Antibody Fv variants against a bacterial NIPSNAP domain-containing protein

Target, a NIPSNAP domain-containing protein: MSEEANVIQELRIYRFHPGQKKTFLKEFRKARLFMKKYGVTFVAAWENPDRDDEFIWMRSFADAKAREKAIEAYYGSPEWQKIVGRIRPTIRRREVRVMKELKVPARG

Starting Fv, numbered sequentially along each chain: VH: EVQLQQSGAELVKPGASVKISCKASGYYFINYDINWVKQSRGKSLEWIGYIDVLLGETNYNQRFKGKATLTVDKSSSTAYIQLNSLTSEDSAVYYCARQGWFDNVYLDYWGQGTSVTVSS VL: DIVMTQTTSSLSASLGDRVTISCRASQDIYNKLNWYQQKPDGTVKLLLYYSWLLKSGVPSRFSGSGSGTDYSLTISNLEPEDIATYYCQQGYDLPLTFGGGTKLEIK

The two are predicted to dock like this:
């Protein structure tokens, strides 16, 4: 992509039901395997050292149209259908930040 | 193409019940929640609640608890709202709508609406 | 409940005009603001979500902006098909709540 202006990035913060983070991570590893196939770019994942019920990750799309297409393809995939019944029930709450890149030049 | 097809208009007497259907097509039904919205004549949109299609769990606007019951039939990809003990205040258009994939609750596809008229 | 206010209930404009419709939330909703178009026949569709994300298939003349409690929808080149009522809706907290609507008419 020659222009980065329309890239959509999502910071996703999940909170789990008690005791469910381990189950979520097991299924998330499977979910990650087919993200690229369906147009979802995995960026990174983190945990919050102050909370044992939290998972933080980012995904990226070329633009808003690509995002809509990828979301429909990914969550409509046979691979997703095999795991949805195990992964979705682990999540109590989702917080999402939809972000555009802001250039913050260093002095110099 | 995502579509939500609702059942037809209802003319009912006070005290009756009505059940409105919302048949989904063009996507995997269990992946998205279904919301219901009421619009009385000449008024704004009022959220009734949603149903988690995968789990069957519901969340209702407090104003509609006891009035509305949300259900799904996964095998037919159909969501339902049942409205009980109808009064003239329940006369409205009722919409089903699919919830998108964000913590921002937005309704990305809507049914055509079902008119319910309660008359004595 | 979060109250959504659209102070302009009716707005008249000419074809080709730039039109802005305002919406205010009773508290910060962190850009979790959505816009809907309801045609006279009752058909409802999503225009924008998350304040500024354009739904696929919606013409690029529609745009959204705002943050905190104050949000707006802009139509940059008014077309006859834009005759409709426009609703904002907060998706931040339950119960979901809608603004009172802004009816757009072409003069």
């Amino acid at each position: 992509m020659s222009e980065e202006a329309n890239v959509i990035q999502e910071l996703r913060i999940y909170r789990f039901h008690p005791g469910q983070k381990k189950t979520f991570l097991k299924e998330f590893r499977k979910a990650r395997l087919f993200m690229k196939k369906y147009g979802v770019t995995f960026v990174a994942a983190w945990e919050n050292p102050d909370r044992d019920d939290e998972f933080i990750w980012m995904r990226s799309f070329a633009d808003a149209k690509a995002r809509e297409k990828a979301i429909e393809a990914y969550y409509g995939s046979p691979e997703w259908q095999k795991i949805v019944g195990r992964i979705r029930p682990t999540i109590r709450r989702r917080e999402v930040r939809v972000m555009k890149e802001l250039k913050v030049p260093a002095r110099g | 193409e995502v579509q939500l097809q609702q059942s037809g208009a209802e003319l009912v007497k006070p005290g009756a019940s009505v059940k409105i259907s919302c048949k989904a097509s063009g996507y995997y039904f269990i992946n998205y929640d279904i919301n219901w919205v009421k619009q009385s004549r000449g008024k704004s949109l009022e959220w009734i609640g949603y149903i988690d299609v995968l789990l069957g769990e519901t969340n209702y606007n407090q104003r509609f608890k006891g009035k509305a019951t949300l259900t799904v039939d996964k095998s037919s990809s159909t969501a339902y709202i049942q409205l009980n003990s109808l009064t003239s205040e329940d006369s409205a258009v009722y919409y089903c709508a699919r919830q998108g994939w964000f913590d921002n609750v937005y309704l990305d596809y809507w049914g055509q609406g079902t008119s319910v008229t309660v008359s004595s | 409940d979060i109250v959504m206010t659209q102070t302009t209930s009716s707005l008249s404009a000419s074809l080709g005009d730039r039109v802005t419709i305002s919406c205010r939330a009773s508290q910060d909703i962190y850009n979790k603001l959505n816009w809907y178009q309801q045609k006279p026949d009752g058909t409802v569709k999503l225009l924008l979500y998350y304040s500024w994300l354009l739904k696929s298939g919606v013409p690029s003349r529609f745009s959204g902006s705002g943050s905190g409690t104050d949000y707006s929808l802009t139509i940059s080149n008014l077309e006859p098909e834009d005759i409709a009522t426009y609703y904002c809706q907060q998706g931040y907290d339950l119960p979901l709540t809608f603004g009172g609507g802004t009816k757009l008419e072409i003069k």

Every structure and binding effect described here was computed, and none was measured.

1. The first mutant was VH L54Y + VL Y50E. VH Leu54 in CDR-H2 had rested against target Arg88, and VL Tyr50 in CDR-L2 against target Val98. Predicted affinity worsened, so the starting design stayed. The mutant could not be placed reliably on the target, leaving no contacts to interpret and no way to separate the replacements.

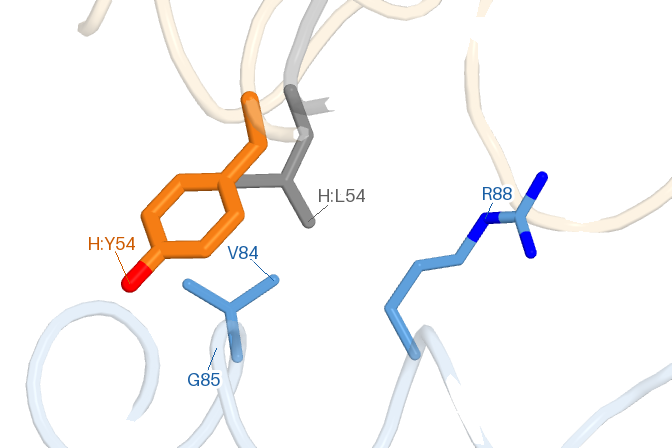
VH L54Y with target Val84, Gly85 and Arg88, with the old side chain gray, the new one orange and target residues blue. In every panel, a dashed line is a polar contact in that particular model; some don't hold up in repeat predictions, and the text doesn't count them.

2. VH N104D changed a CDR-H3 residue with no consistent target contact. The complex was predicted to be more stable, and this became the best design so far. VH Asp104 made no lasting contact either, but its neighbors shifted. VH Trp101 left target Tyr75 for Arg88 and Ile91 and gained a backbone hydrogen bond to target Arg94, while VH Phe102 left target Arg67 and Val96. The benefit probably came indirectly, from a reseated loop.

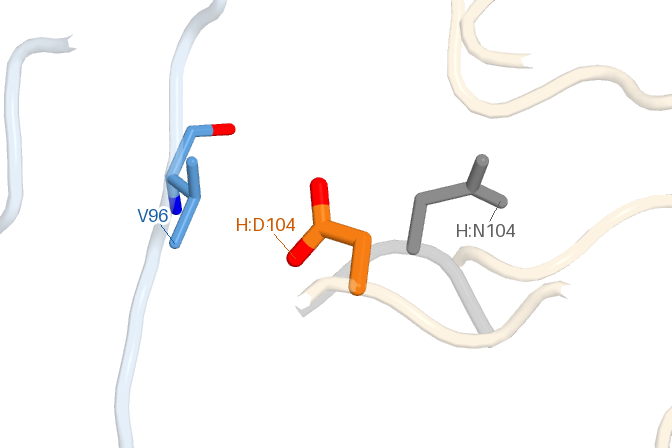
VH N104D with target Val96.

3. Next came VH D103Y + VL K55D + VL S56K. VH Asp103 now formed salt bridges with target Arg12 and Arg67, despite lying near target Glu10. VL Lys55 paired with target Glu68, which the VL Ser56 backbone also hydrogen-bonded. In predicted binding, this mutant underperformed the best design so far and was dropped. VH Tyr103 found no stable partner, and VL Asp55 put like charges together at target Glu68. VL Lys56 reached target Glu72, but VH Tyr32 and Arg98 lost it. One new ion pair apparently could not repay those broken.

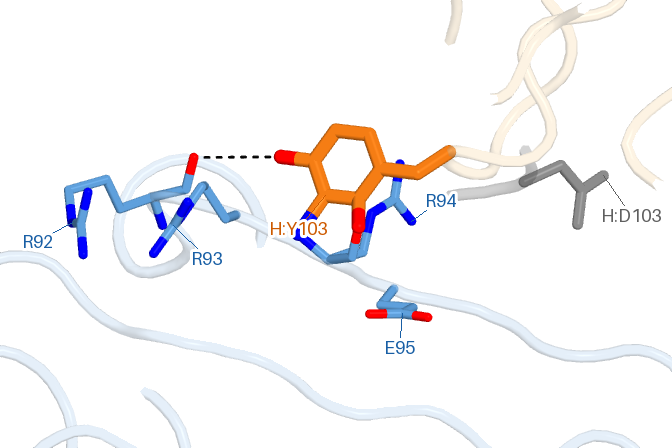
VH D103Y with target Arg92, Arg93, Arg94 and Glu95, the old binder overlaid on the new pose.

4. VL Y50E was then tried alone, replacing the ring that lay on target Val98. It was likely a far poorer binder than the best design so far and was discarded. VL Glu50 still touched that valine, but a carboxylate is costly to strip of water and gains little from a hydrocarbon partner. This replacement may also have contributed to the first mutant's result.

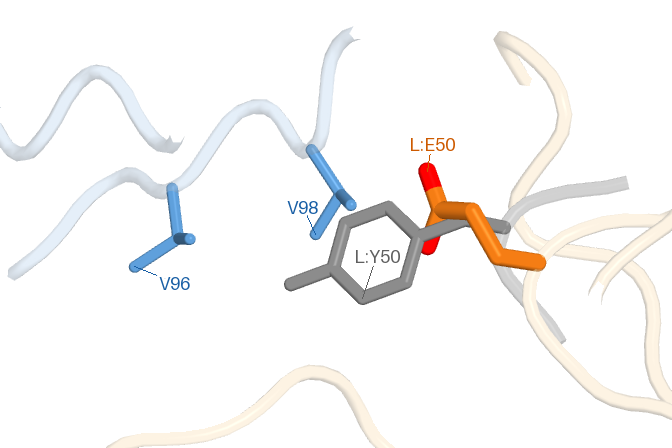
VL Y50E with target Val96 and Val98.

5. This mutant combined VH Y28F + VH G100L + VL Y30D. VH Tyr28 in CDR-H1 had touched target Gly76 and Gln81, VH Gly100 only grazed target Arg94, and VL Tyr30 in CDR-L1 had no regular partner. Computed affinity improved greatly, and all three were carried forward. VH Phe28 kept target Gln81, VH Leu100 packed against target Tyr75, and VL Asp30 formed a salt bridge with target Arg97. VH Phe102 also gained target Arg88 and Ile91. Both nonpolar packing and charge pairing could have helped, but this mutant could not apportion the credit.

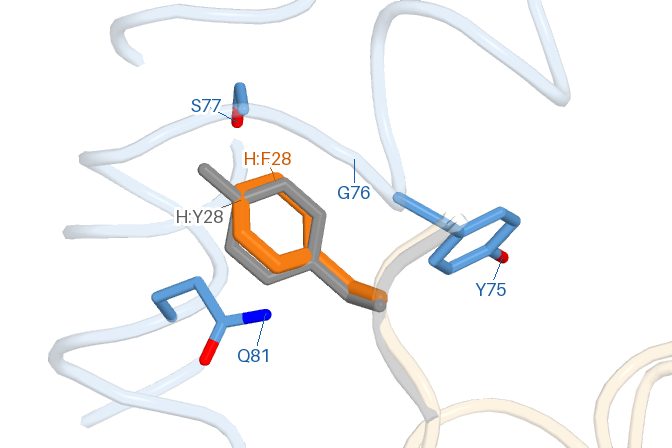
VH Y28F with target Tyr75, Gly76, Ser77 and Gln81.

6. In VH N31Y + VL Y50F, the outgoing VH Asn31 had hydrogen-bonded to target Trp80 and the target Tyr75 backbone, while VL Tyr50 covered target Val98. The modelled complex was much less stable, and neither replacement was kept. VH Tyr31 lay across target Tyr75, Gly76 and Gln81, hydrogen-bonding to the last, while VH Phe28 lost that glutamine. VL Phe50 touched target Val96 and Val98. Losing the asparagine's well-placed hydrogen bonds is a plausible cause, although the missing VL hydroxyl could also have mattered.

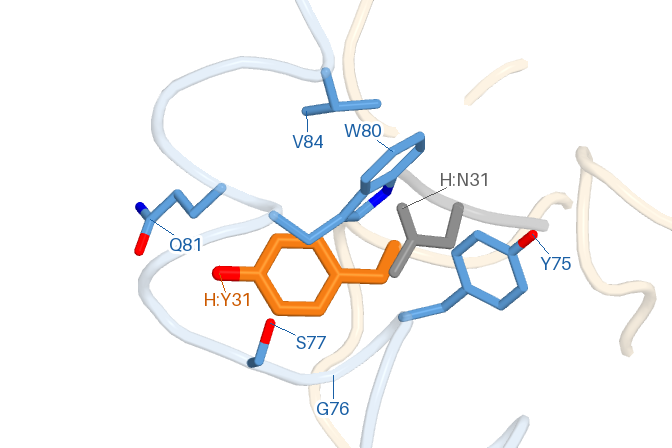
VH N31Y with target Tyr75, Gly76, Trp80 and Gln81 among the residues drawn.

7. The next replacements were VH L54S + VH D103T + VH D104G. VH Leu54 had packed against target Arg88, and VH Asp104 just brushed target Val96. VH Asp103 held its two salt bridges and a backbone hydrogen bond to target Arg94. The mutant was expected to bind less well than the best design so far, which was retained. VH Ser54 only skimmed target Val84 and Gly85, VH Thr103 moved to target Ile71 and Tyr75, and VH Gly104 made little contact. The lost salt bridges, reduced packing or a looser loop could each have contributed.

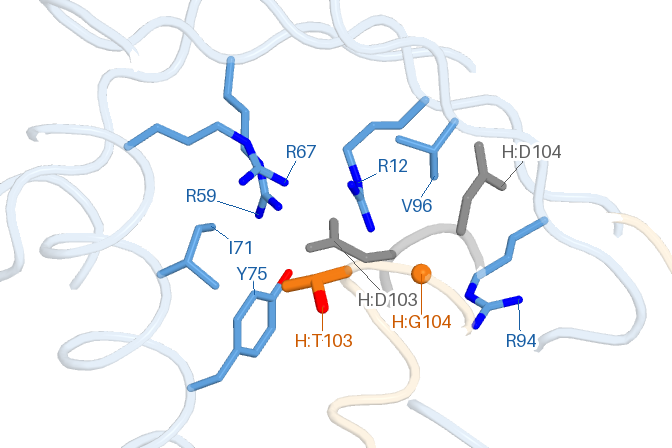
VH D103T + VH D104G with target Arg12, Arg67, Ile71 and Tyr75 among the residues drawn.

8. VH F28I + VL L53K replaced a ring touching target Gln81 and a leucine touching target Ala64. This was likely a much weaker binder, and it was set aside. No dependable pose emerged, so contacts cannot say whether the branched isoleucine, the charge at a nonpolar spot, or both were responsible.

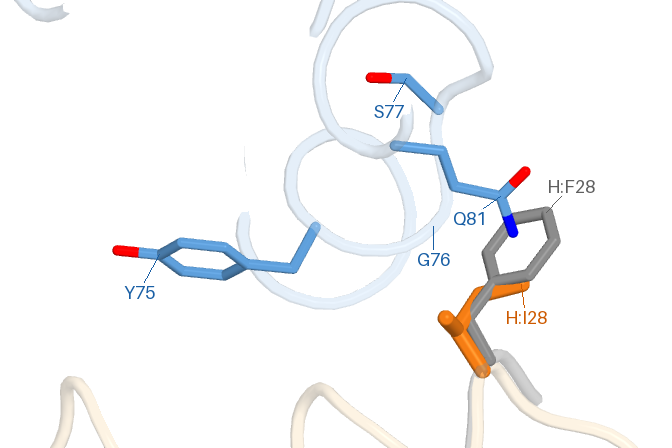
VH F28I with target Tyr75, Gly76, Ser77 and Gln81.

9. VH W101D exchanged the CDR-H3 indole that packed against target Arg88, Ile91 and Arg94. Predicted affinity fell sharply, and the tryptophan stayed. VH Asp101 kept the backbone hydrogen bond to target Arg94 and even formed a salt bridge with target Arg88, but no longer covered the isoleucine. Arginines offer long aliphatic stems and flat faces as well as charge, and a broad ring seemed to use this site better than a small acid.

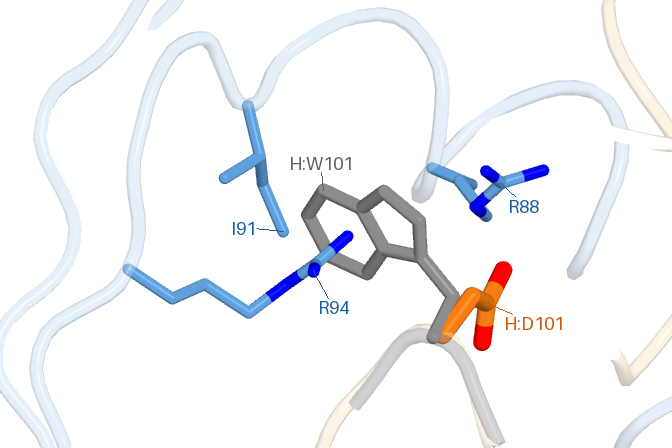
VH W101D with target Arg88, Ile91 and Arg94.

10. VH F28Y restored the starting residue where the phenylalanine touched target Gln81. The complex was computed to be less stable, so VH Phe28 remained. The tyrosine touched target Gly76 as well as Gln81, and VH Asp33 gained a salt bridge to target Arg88, so lost contacts did not explain the result. Perhaps the hydroxyl was partly shielded from water without finding a partner.

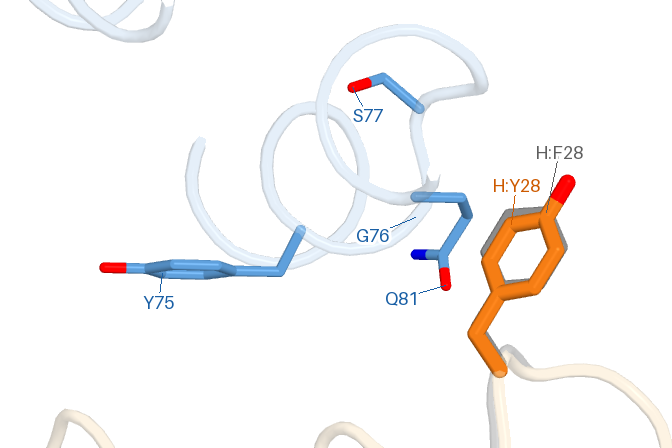
VH F28Y with target Tyr75, Gly76, Ser77 and Gln81.

11. VH F28P replaced the same ring beside target Gln81. In the prediction it fell behind the best design so far and was not adopted. VH Pro28 touched target Gly76 instead of the glutamine. Its short side chain probably lacked the reach, and it may have constrained CDR-H1. Given the tyrosine result, reach alone was not enough here.

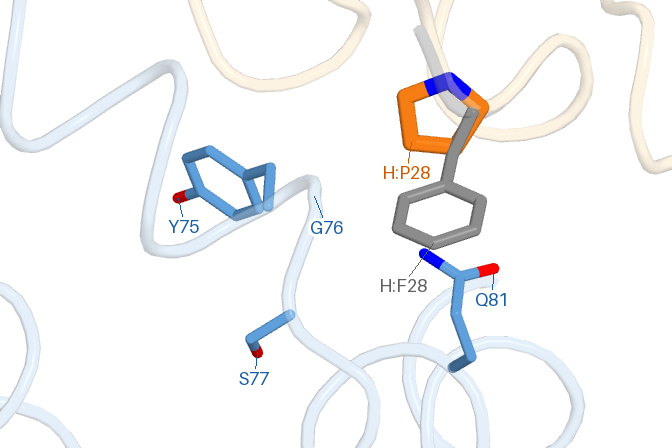
VH F28P with target Tyr75, Gly76, Ser77 and Gln81.

12. This mutant carried VH F28L + VH R98V + VH D103Y. VH Phe28 had touched target Gln81, VH Arg98 paired with target Glu72, and VH Asp103 paired with target Arg12 and Arg67. It was likely far inferior as a binder to the best design so far and was dropped. VH Leu28 kept the glutamine, but VH Val98 had no steady partner and VH Tyr103 merely leaned on target Arg12. VH Leu100 also lost target Tyr75. Removing charge pairs from both positions in CDR-H3 probably accounted for much of the loss.

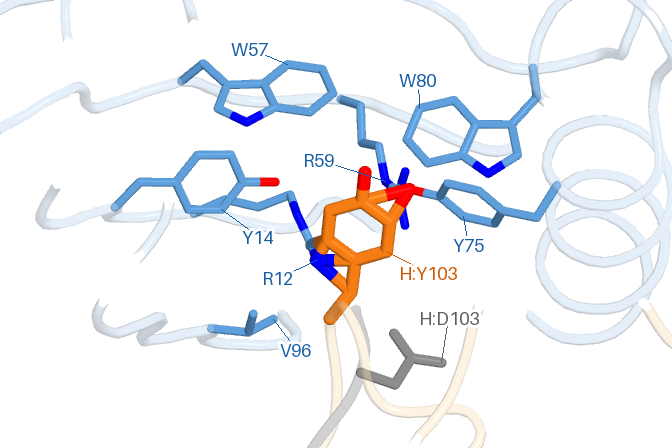
VH D103Y with target Arg12, Tyr14, Arg59 and Tyr75 among the residues drawn.

13. Next was VH L55Y + VH W101M + VH F102R. VH Leu55 had touched target Pro89, and VH Trp101 covered target Arg88, Ile91 and Arg94. VH Phe102 sat among target Tyr14, Tyr75, Trp80, Arg88 and Ile91, its backbone hydrogen-bonded to target Arg12. Modelled affinity worsened, and none was kept. VH Tyr55 retained the proline and hydrogen-bonded to the target Gly85 backbone. However, VH Met101 made only glancing contacts, and VH Arg102 brought positive charge near target Arg88. Vacating the largely aromatic pocket probably outweighed the new bond.

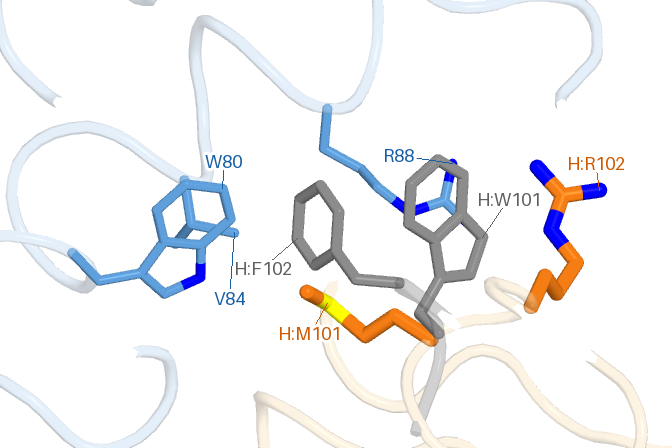
VH W101M + VH F102R with target Trp80, Val84 and Arg88, the old binder overlaid on the new pose.

14. VH R98H changed only the arginine paired with target Glu72. The predicted complex was far less stable, so the arginine was retained. VH His98 made no persistent contact, and VH Phe102 lost target Ile91. Histidine is shorter and mostly uncharged at neutral pH. Since valine had also lost the pairing, this position appeared to need both length and positive charge.

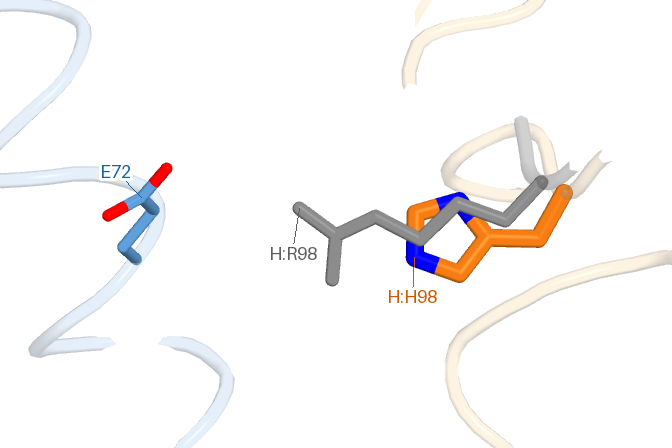
VH R98H with target Glu72.

15. VH L100G removed the side chain lying against target Tyr75. This mutant was predicted to bind much more weakly than the best design so far, and the leucine stayed. VH Gly100 had no steady contact. VH Trp101 picked up the tyrosine, but VH Phe102 lost target Ile91 and its backbone bond to target Arg12, and VH Asp103 lost target Arg67. The leucine thus seemed to brace the loop as well as pack, suggesting that it supplied part of the fifth mutant's gain.

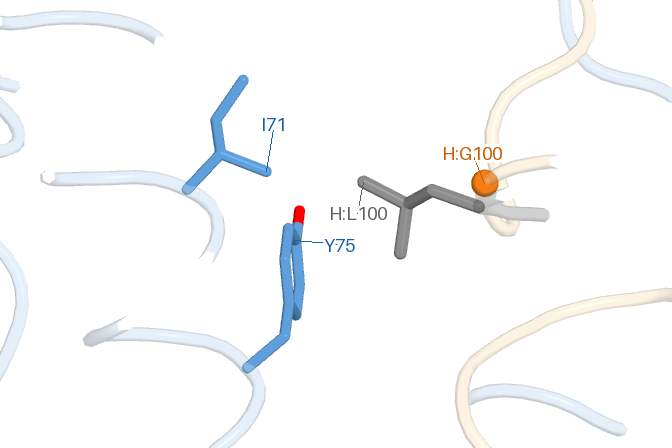
VH L100G with target Ile71 and Tyr75.

16. VH G56V + VH V105P changed residues in CDR-H2 and CDR-H3, neither in regular contact with the target. The result was likely a better binder than the best design so far, and both were kept. Neither new residue made a steady contact, but VH Leu100 gained target Ile71 and VH Asp103 no longer sat close to target Glu10. VL Lys32 lost a hydrogen bond to the target Val96 backbone. Both replacements restrict backbone motion, so stiffer loops are a possible explanation, though neither was tested alone.

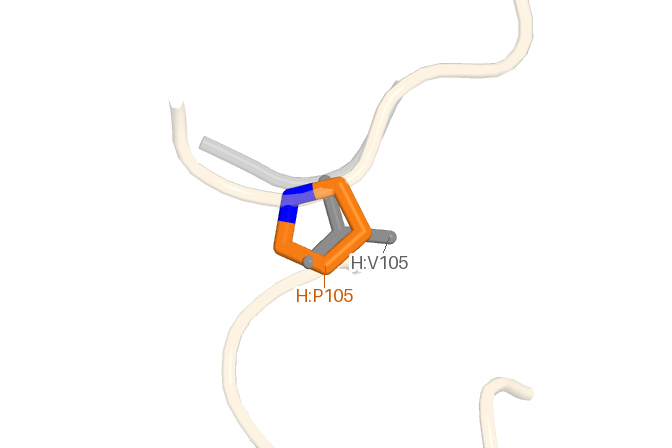
VH V105P, with no target residue close enough to be drawn.

The best design overall carried VH Y28F + VH G56V + VH G100L + VH N104D + VH V105P + VL Y30D. It was predicted to bind far better than the start, with a confidently modelled interface.

Final Fv: VH: EVQLQQSGAELVKPGASVKISCKASGYFFINYDINWVKQSRGKSLEWIGYIDVLLVETNYNQRFKGKATLTVDKSSSTAYIQLNSLTSEDSAVYYCARQLWFDDPYLDYWGQGTSVTVSS VL: DIVMTQTTSSLSASLGDRVTISCRASQDIDNKLNWYQQKPDGTVKLLLYYSWLLKSGVPSRFSGSGSGTDYSLTISNLEPEDIATYYCQQGYDLPLTFGGGTKLEIK

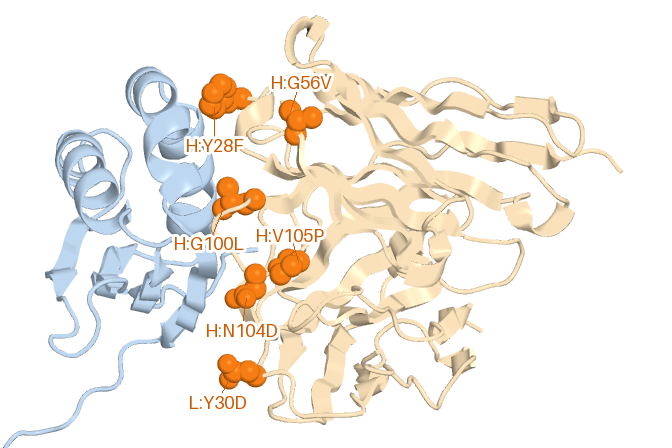
The whole final complex, with the target pale blue, the binder pale orange and side chains that differ from the start as orange spheres.

For this target, the predictions favored a nonpolar CDR-H3 core: VH Leu100 on target Ile71 and Tyr75, VH Trp101 across target Arg88, Ile91 and Arg94, and VH Phe102 in the pocket lined by target Tyr14, Tyr75 and Trp80. They also preferred phenylalanine at VH 28, beside target Gln81, and tyrosine at VL 50, on target Val98.

Around that core, they favored matched polar partners, most clearly VH Arg98 with target Glu72. Support for VH Asp103 with target Arg12 and Arg67, VL Asp30 with target Arg97, VL Lys55 with target Glu68, and VH Asn31 with target Trp80 came only from combined replacements. Positions with little direct contact, notably VH Asp104, appeared to help by shaping the loops.

The predictions argued against charging the packing positions, removing the VH 100 side chain, and giving up established salt bridges. Extra contacts did not by themselves mean better predicted binding.